# An antibody Fv against a lipocalin-like protein

Our target was a lipocalin-like domain-containing protein from Colwelliaceae. The site took in a stretch of strands bearing aromatic and other hydrophobic side chains, the neighbouring loops, and the tail at the end of the sequence.

Here is the target: MFHREQLIGNWHRSEHLENENFSEYAQLFADGTFMFTFYTYNLDGSLIEEISELGDWGLVGDIHFTITKEAVENQQVYAADMEDEDNYQAYKIIKIDANEFSYQHLLSGESFTLSKVLPSANQN

And here is the starting antibody Fv: VH: EVQLVQSGAEVKKPGESLKISCKGSGYLFNYFWIGWVRQMPGKGLEWMGDIYPLESEIYYSEKFKVQVTISADKSISTAYLQWSSLKASDTAMYYCARLGSIMLGQYDYWGQGTLVTVSS VL: DIVMTQTPLSLSVTPGQPASISCRSSQSLLNEFGRNSLHWYLQKPGQSPQLLIYEVLNRFEGVPDRFSGSGSGTDFTLKISRVEAEDVGVYYCMQAVQLPYTFGQGTKVEIK

Computed backbone of the complex, before any changes:
């Protein structure tokens, strides 16, 4: 049984691809909103793209779902097209504990593992 | 466009209280950390602390945590830095700045600064 | 606390010539994700600081490509390929790998 409070917080994953690296920083807030920021880097570490998505999240049983309502690019906020199916996503939670959040995207079957992000390794 | 507008310069005497403000606009204020940075006359930059307005979560530099209070009013997109009893050594320029991401820790947009002068 | 040490503390540059500023940290700035949390700011005379470069080598929006950064671990460099009059000010490095965030002492760049 998964509890909503387990998902609240900041999470990160990265992925090394043949020609670029990805990083996702996912913020899930207590009020049921989220902010996901996606970074794409060249292999040398220089930034290609930074995109943020904002919207609502929830948990029903072992299903984590998100509804993207806005995007941020170049410091500008754009309303999402709520008729676009890509703005509605659902994930089956595989594992969640104090340090790890793993889930499978229901439509694609692709699985992801995120690590809990603390503001500092020192943690004041 | 992202803007942080700070309250105006202050001239105070030792022992007086003070609350200075930093108003954010052009972005979703509640979802970004705001930090306070001190610059004493002729000196460099010192991190004082950060606040996450949505949850009022606050991190203080150990140096400053008993000297100042950081707060926010998310209904008016404003962060505050306040002293209950000013000292002459509090004379400095105070900047607020937005963290683009708590993970990266980069202050991407800065307020114009508030000069606080404390003298008898 | 991570101590950030900049050299030189002052630099006079002929217009059009390159400039290089060193920043060293007392411990590694490599975070758990394999990236160095080291940022550079410029404070022009009478102005607030502005972000130039974040995560060592990424120029912030609007920053000219004559600014570049390099380094890893504990040793980092900011370079200006051709210094212009508008580049005058104090440059600060900052680490954000752990709290408290700390800045270098600053490097004042002047035109001679």
């Amino acid at each position: 049984m998964f509890h909503r409070e387990q998902l609240i917080g900041n999470w990160h994953r990265s992925e090394h691809l043949e020609n670029e690296n990805f990083s996702e920083y996912a913020q899930l807030f207590a009020d049921g909103t989220f902010m996901f920021t996606f970074y794409t880097y060249n292999l040398d570490g220089s930034l290609i793209e930074e995109i943020s998505e904002l919207g609502d999240w929830g948990l029903v049983g072992d299903i984590h779902f998100t509804i993207t309502k806005e995007a941020v690019e170049n410091q500008q906020v754009y309303a999402a097209d709520m008729e676009d199916e890509d703005n509605y996503q659902a994930y089956k939670i595989i594992k969640i504990d104090a340090n790890e959040f793993s889930y499978q995207h229901l439509l694609s079957g692709e699985s992801f593992t995120l690590s809990k992000v603390l503001p500092s390794a020192n943690q004041n | 466009e992202v803007q942080l507008v700070q309250s105006g310069a202050e001239v105070k005497k030792p022992g007086e209280s003070l609350k200075i403000s930093c108003k954010g606009s052009g972005y979703l204020f509640n979802y970004f950390w705001i930090g306070w940075v001190r610059q004493m006359p002729g000196k460099g930059l010192e991190w004082m602390g950060d606040i996450y307005p949505l949850e009022s979560e606050i991190y203080y530099s150990e140096k400053f945590k008993v000297q100042v209070t950081i707060s926010a009013d998310k209904s008016i997109s404003t962060a505050y830095l306040q002293w209950s009893s000013l000292k002459a050594s509090d004379t400095a320029m105070y900047y607020c700045a937005r963290l683009g991401s708590i993970m990266l820790g980069q202050y991407d947009y800065w307020g114009q600064g508030t000069l606080v002068t404390v003298s008898s | 606390d991570i101590v950030m040490t900049q050299t030189p503390l002052s630099l006079s540059v002929t217009p059009g010539q390159p400039a290089s500023i060193s920043c060293r940290s007392s411990q590694s700035l490599l975070n758990e994700f394999g990236r160095n949390s080291l940022h550079w700011y410029l404070q022009k005379p009478g102005q607030s600081p502005q972000l130039l470069i974040y995560e060592v080598l990424n120029r912030f929006e609007g920053v000219p490509d004559r600014f570049s950064g390099s380094g890893s671990g504990t040793d980092f460099t900011l370079k200006i390929s051709r210094v212009e009059a508008e580049d005058v000010g104090v440059y600060y490095c900052m680490q954000a790998v752990q709290l408290p965030y700390t800045f270098g002492q600053g490097t004042k760049v002047e035109i001679k």

Every structure and outcome I'll describe came from computation, with nothing measured. I'll call binder residues heavy or light, and numbering runs sequentially along each chain.

In the starting model, heavy CDR1 and CDR2 lay around target Phe29, while heavy CDR3 reached target Tyr25 and Tyr39. The light chain met the tail and the region from target Tyr41 to Leu47.

## 1. Heavy Arg98 to Gln and Leu99 to Ile

On this prediction, heavy Arg98 to Gln with Leu99 to Ile made binding much stronger than at the start. At the base of CDR3, arginine had only grazed target Gln75, whereas glutamine hydrogen-bonded to it. Amides pair well because each can both donate and accept. Heavy position 99 had no lasting contact before or after.

The pose also shifted, bringing heavy Val2 against target Gln75 and heavy Leu28 against target Val77. I can't divide the credit between the substitutions, and both went into the running best.

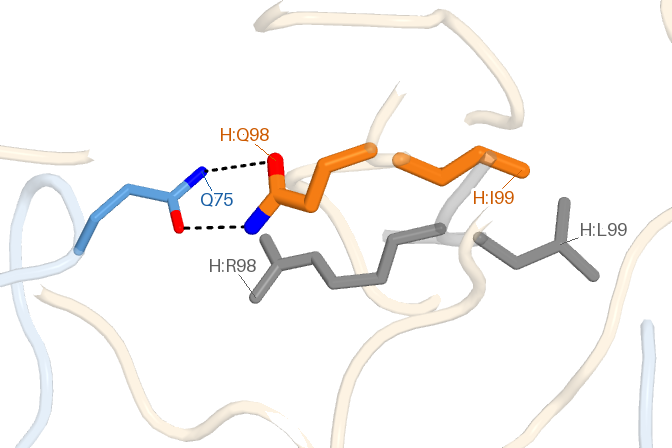
Heavy Arg98 to Gln and Leu99 to Ile near target Gln75, with old side chains gray, new ones orange and the target blue. Only one of the repeated predictions is pictured each time, with dashes for its possible hydrogen bonds; the text follows the consensus of the predictions, so the two can differ.

## 2. Heavy Tyr31 to Met and light Asn58 to His

My guess from the model is that heavy Tyr31 to Met with light Asn58 to His weakened binding greatly. The CDR1 tyrosine had rested against target Phe29, Met35 and Leu54, and the CDR2 asparagine had hydrogen-bonded to the backbone of target Leu47. This variant could not be placed reliably, so I have no new contacts to offer. Losing either the ring or the amide may have mattered.

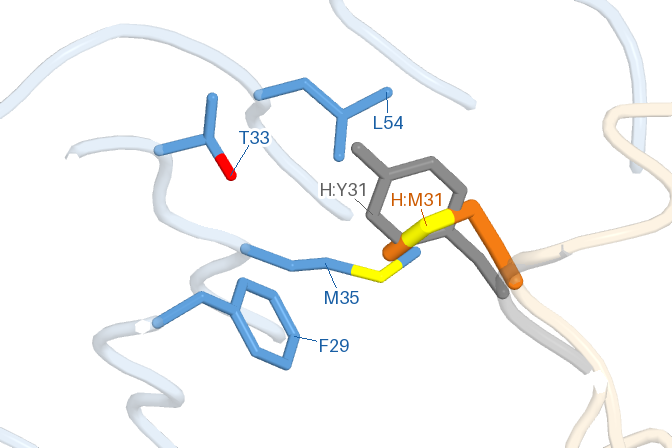
Heavy Tyr31 to Met, laid onto the earlier pose, with target Phe29, Thr33, Met35 and Leu54.

## 3. Heavy Tyr52 to Phe

Following heavy Tyr52 to Phe, the target was predicted to be bound far better than by the running best. This CDR2 ring stayed against target Phe29 but gave up its hydroxyl and its hydrogen bond to target Gln27. Heavy Ile102 now touched that glutamine, and heavy Tyr31 gained a hydrogen bond to target Thr33. Perhaps the hydroxyl's bond had never repaid the cost of taking it out of water. The phenylalanine was carried forward.

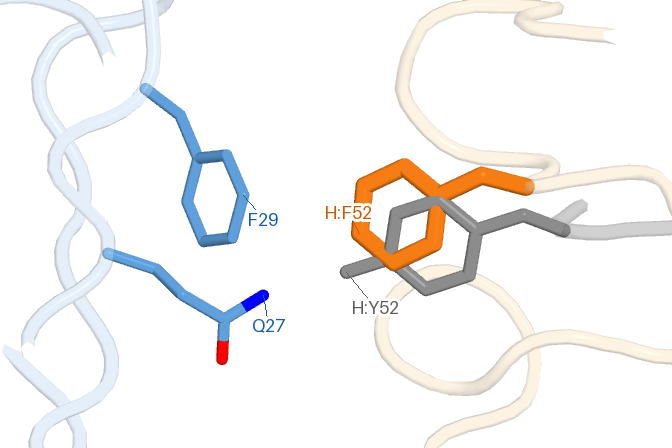
Heavy Tyr52 to Phe beside target Gln27 and Phe29.

## 4. Heavy Leu54 to Ile

As modelled, heavy Leu54 to Ile made binding weaker. Either side chain at this CDR2 position lay against target Phe29, and heavy Glu55 now joined in, so the contacts don't explain the drop. Isoleucine branches closer to the backbone, which may have suited the loop less. Leucine stayed.

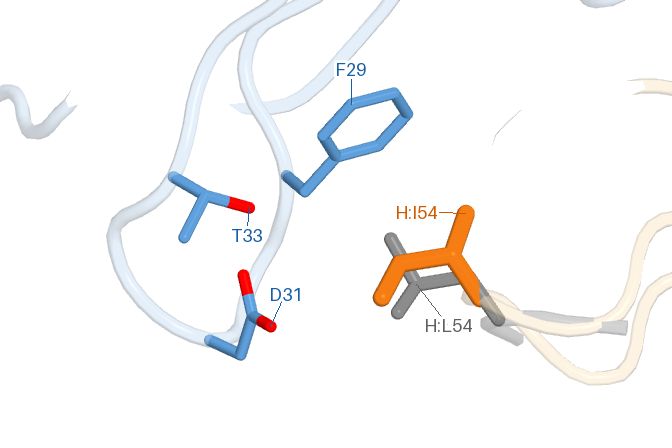
Heavy Leu54 to Ile with target Phe29, Asp31 and Thr33.

## 5. Heavy Leu54 to Met and light Phe33 to Thr

My reading of the prediction is that heavy Leu54 to Met with light Phe33 to Thr weakened binding sharply. Methionine kept the contact with target Phe29. In light CDR1, however, phenylalanine had covered target His12 and Val117, and the smaller threonine only brushed target His12 and Tyr25. I suspect the missing ring, though the methionine may have contributed.

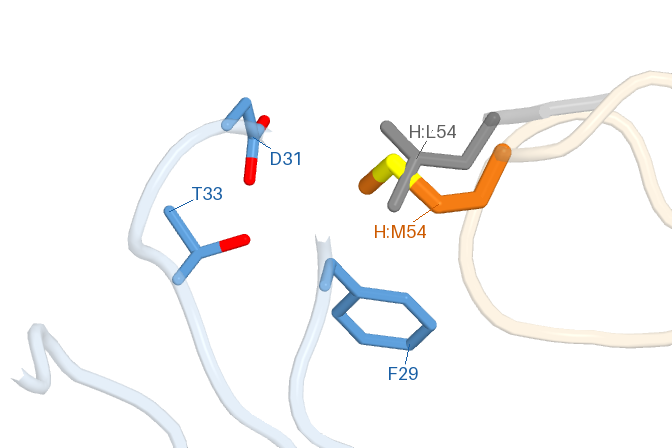
Heavy Leu54 to Met with target Phe29, Asp31 and Thr33.

## 6. Heavy Asp108 to Gln and light Glu32 to His

After heavy Asp108 to Gln and light Glu32 to His, the target was expected to be bound worse than by the running best. The heavy CDR3 position remained at the fringe of target Gln75. The light CDR1 histidine pressed against target Gln123 and hydrogen-bonded to it, where glutamate had hardly reached.

Meanwhile, heavy Gln98 lost its bond to target Gln75, and heavy Ile102 left target Met35. Those losses may have outweighed the gains.

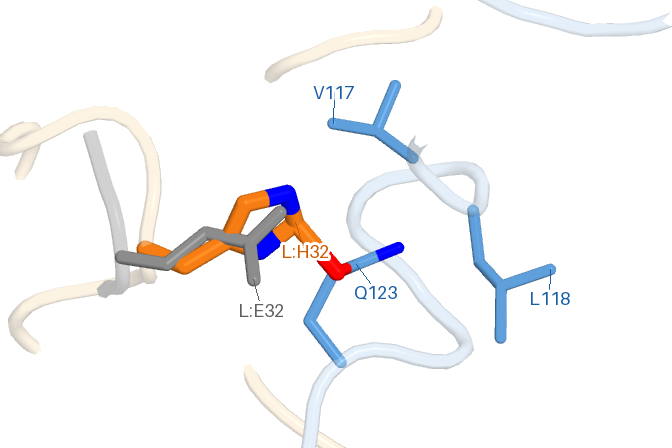
Light Glu32 to His with target Val117, Leu118 and Gln123.

## 7. Heavy Leu28 to Ala and Trp33 to Ala

On this prediction, heavy Leu28 to Ala with Trp33 to Ala made binding weaker. Both substitutions trimmed CDR1. Heavy Ala28 still touched target Val77 and added a backbone-to-backbone hydrogen bond with target Gln75, but heavy Ala33 lost the tryptophan's contacts with target Pro119 and Asn122. The pose moved, and heavy Tyr31 lost its contact with target Phe29 and its bond to target Thr33, so the cost may have been partly indirect.

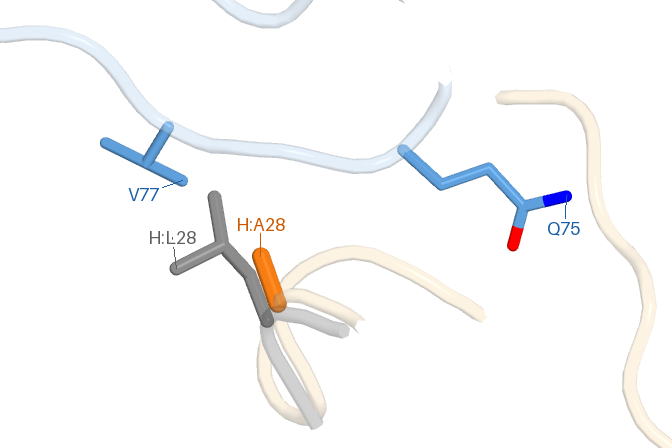
Heavy Leu28 to Ala near target Gln75 and Val77, with the old binder laid onto the new pose.

## 8. Heavy Phe32 to Asp

My guess from the computation is that heavy Phe32 to Asp left binding about unchanged. The CDR1 ring had only skimmed target Met35 and Gln75, and aspartate made no stable contact. A side chain so lightly engaged presumably had little to lose. The running best kept its phenylalanine.

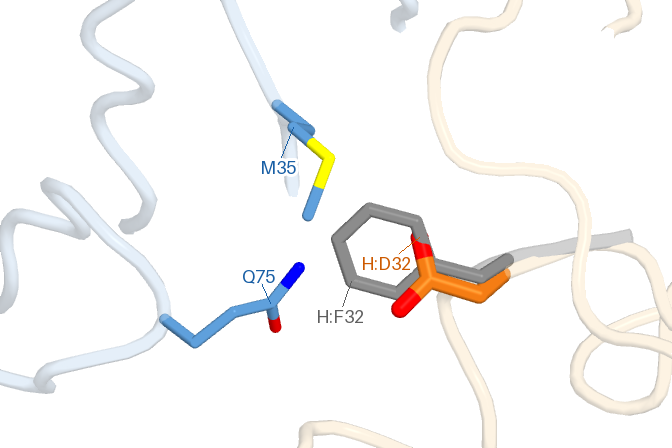
Heavy Phe32 to Asp with target Met35 and Gln75.

## 9. Heavy Trp33 to Asn

Following heavy Trp33 to Asn, the target was predicted to be bound about as well as by the running best. Asparagine gave up the contacts with target Pro119 and Asn122. Elsewhere, heavy Leu28 reached target Leu54 and heavy Phe32 settled on target Met35, which may have compensated. Tryptophan was retained.

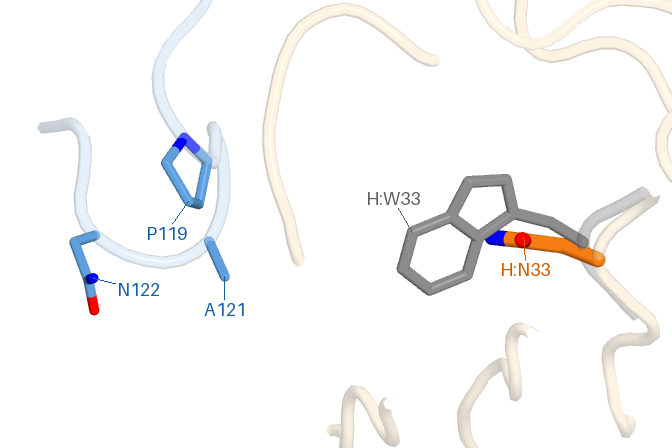
Heavy Trp33 to Asn with target Pro119, Ala121 and Asn122.

## 10. Heavy Tyr31 to Lys and Gly105 to Ile

As computed, heavy Tyr31 to Lys with Gly105 to Ile made binding much weaker. Lysine still reached target Phe29 and Met35 and hydrogen-bonded to target Thr33, but no longer lay against target Leu54. In CDR3, glycine had grazed target Ala121, and isoleucine leaned on target Ser120.

A flexible, charged chain may be a poor replacement for a ring on this hydrophobic patch. Replacing glycine could also have strained the loop.

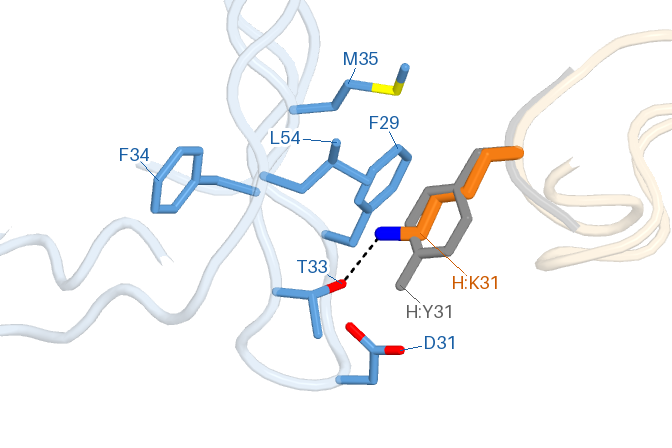
Heavy Tyr31 to Lys among target Phe29, Thr33, Met35 and Leu54.

## 11. Heavy Gly100 to Tyr and Tyr109 to Trp

My reading of the model is that heavy Gly100 to Tyr with Tyr109 to Trp left binding much as it was. Glycine had bonded to target Gln75 through its own backbone. The new tyrosine covered target Glu50, Val72 and Gln75 and bonded to that glutamine's backbone. The tryptophan turned a glancing contact with the same glutamine into a close, hydrogen-bonded one.

However, heavy Gln98 lost its bond there, so the bulkier CDR3 seemingly just traded interactions. Neither substitution was kept.

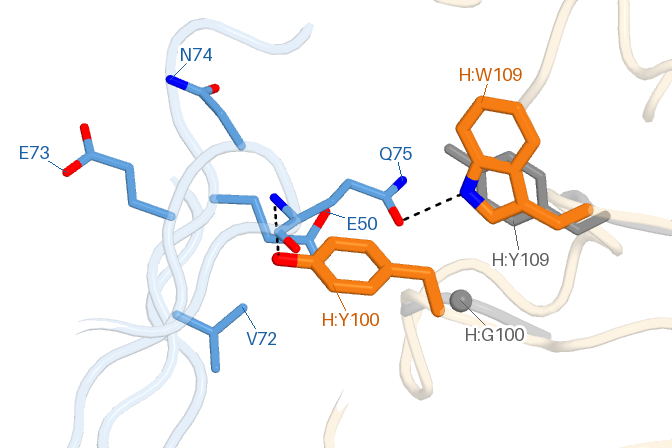
Heavy Gly100 to Tyr and Tyr109 to Trp with target Glu50, Val72 and Gln75.

## 12. Heavy Trp33 to Ala

After heavy Trp33 to Ala alone, the target was expected to be bound far worse than by the running best. The contacts with target Pro119 and Asn122 disappeared, but asparagine had shed those without penalty. One difference was that heavy Tyr31 lost its bond to target Thr33, as in the earlier double alanine variant. Alanine may therefore have unsettled CDR1, though the contacts don't establish why it cost more on its own.

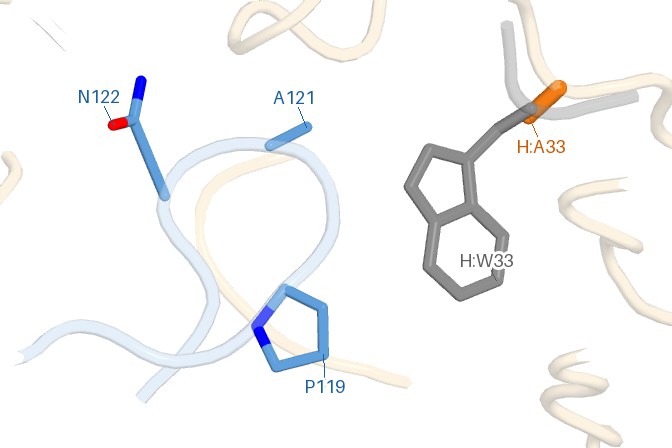
Heavy Trp33 to Ala with target Pro119, Ala121 and Asn122.

## 13. Heavy Ile102 to Pro

On this prediction, heavy Ile102 to Pro made binding stronger. Proline kept the contact with target Tyr25 and the backbone hydrogen bond to target Ser120. It exchanged target Gln27 and Met35 for Thr37 and dropped a bond to target Tyr39, while heavy Phe32 closed onto target Met35 and Gln75. Proline restricts the backbone, so it may have held CDR3 in a shape that fitted the strands. It joined the running best.

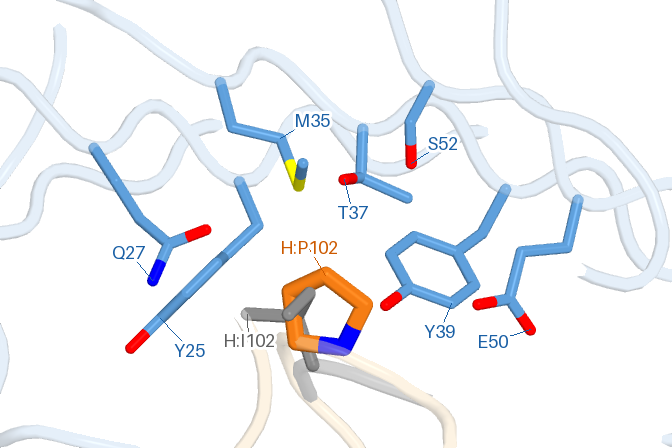
Heavy Ile102 to Pro with target Tyr25, Gln27, Met35, Thr37 and Tyr39.

## 14. Heavy Trp33 to Leu and Pro102 to Leu

My guess from the model is that heavy Trp33 to Leu with Pro102 to Leu weakened binding. Heavy Leu33 lost the tryptophan's contacts with target Pro119 and Ala121. Heavy Leu102 touched target Tyr25 and Gln27, but gave up target Thr37 and the bond to target Ser120. Both positions thus let go of the tail, and either could have been responsible. Neither substitution was kept.

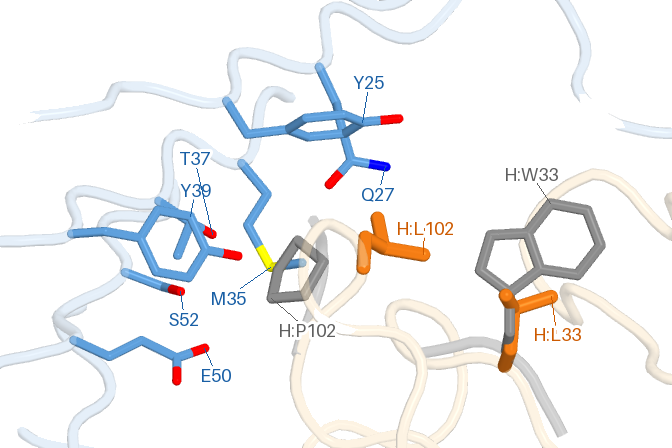
Heavy Pro102 to Leu and Trp33 to Leu with target Tyr25, Gln27 and Thr37.

## The overall best

The best design was variant 13, combining heavy Tyr52 to Phe, Arg98 to Gln, Leu99 to Ile and Ile102 to Pro. It was predicted to bind far better than the start, with a confidently modelled interface.

Here is its sequence: VH: EVQLVQSGAEVKKPGESLKISCKGSGYLFNYFWIGWVRQMPGKGLEWMGDIFPLESEIYYSEKFKVQVTISADKSISTAYLQWSSLKASDTAMYYCAQIGSPMLGQYDYWGQGTLVTVSS VL: DIVMTQTPLSLSVTPGQPASISCRSSQSLLNEFGRNSLHWYLQKPGQSPQLLIYEVLNRFEGVPDRFSGSGSGTDFTLKISRVEAEDVGVYYCMQAVQLPYTFGQGTKVEIK

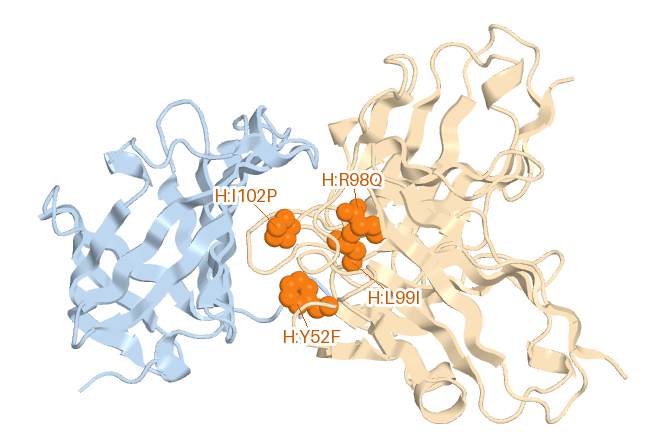
The whole final complex, with the target pale blue, the binder pale orange and side chains that differ from the start as orange spheres.

So what did this target want? Around target Phe29, the predictions favored hydrophobic side chains of particular shapes: phenylalanine over tyrosine at heavy 52, and leucine over isoleucine at heavy 54. Against target Tyr25 and Thr37, they favored a compact, rigid proline at heavy 102.

With evidence only from paired substitutions, they also favored tyrosine at heavy 31, an amide at heavy 98 facing target Gln75, and a ring at light 33 over target His12 and Val117.

They argued against alanine at heavy 33, where tryptophan met the tail and asparagine was tolerated, and against the variants that removed the ring from heavy 31 or light 33. Extra bulk around target Gln75 brought new contacts but no predicted gain in binding.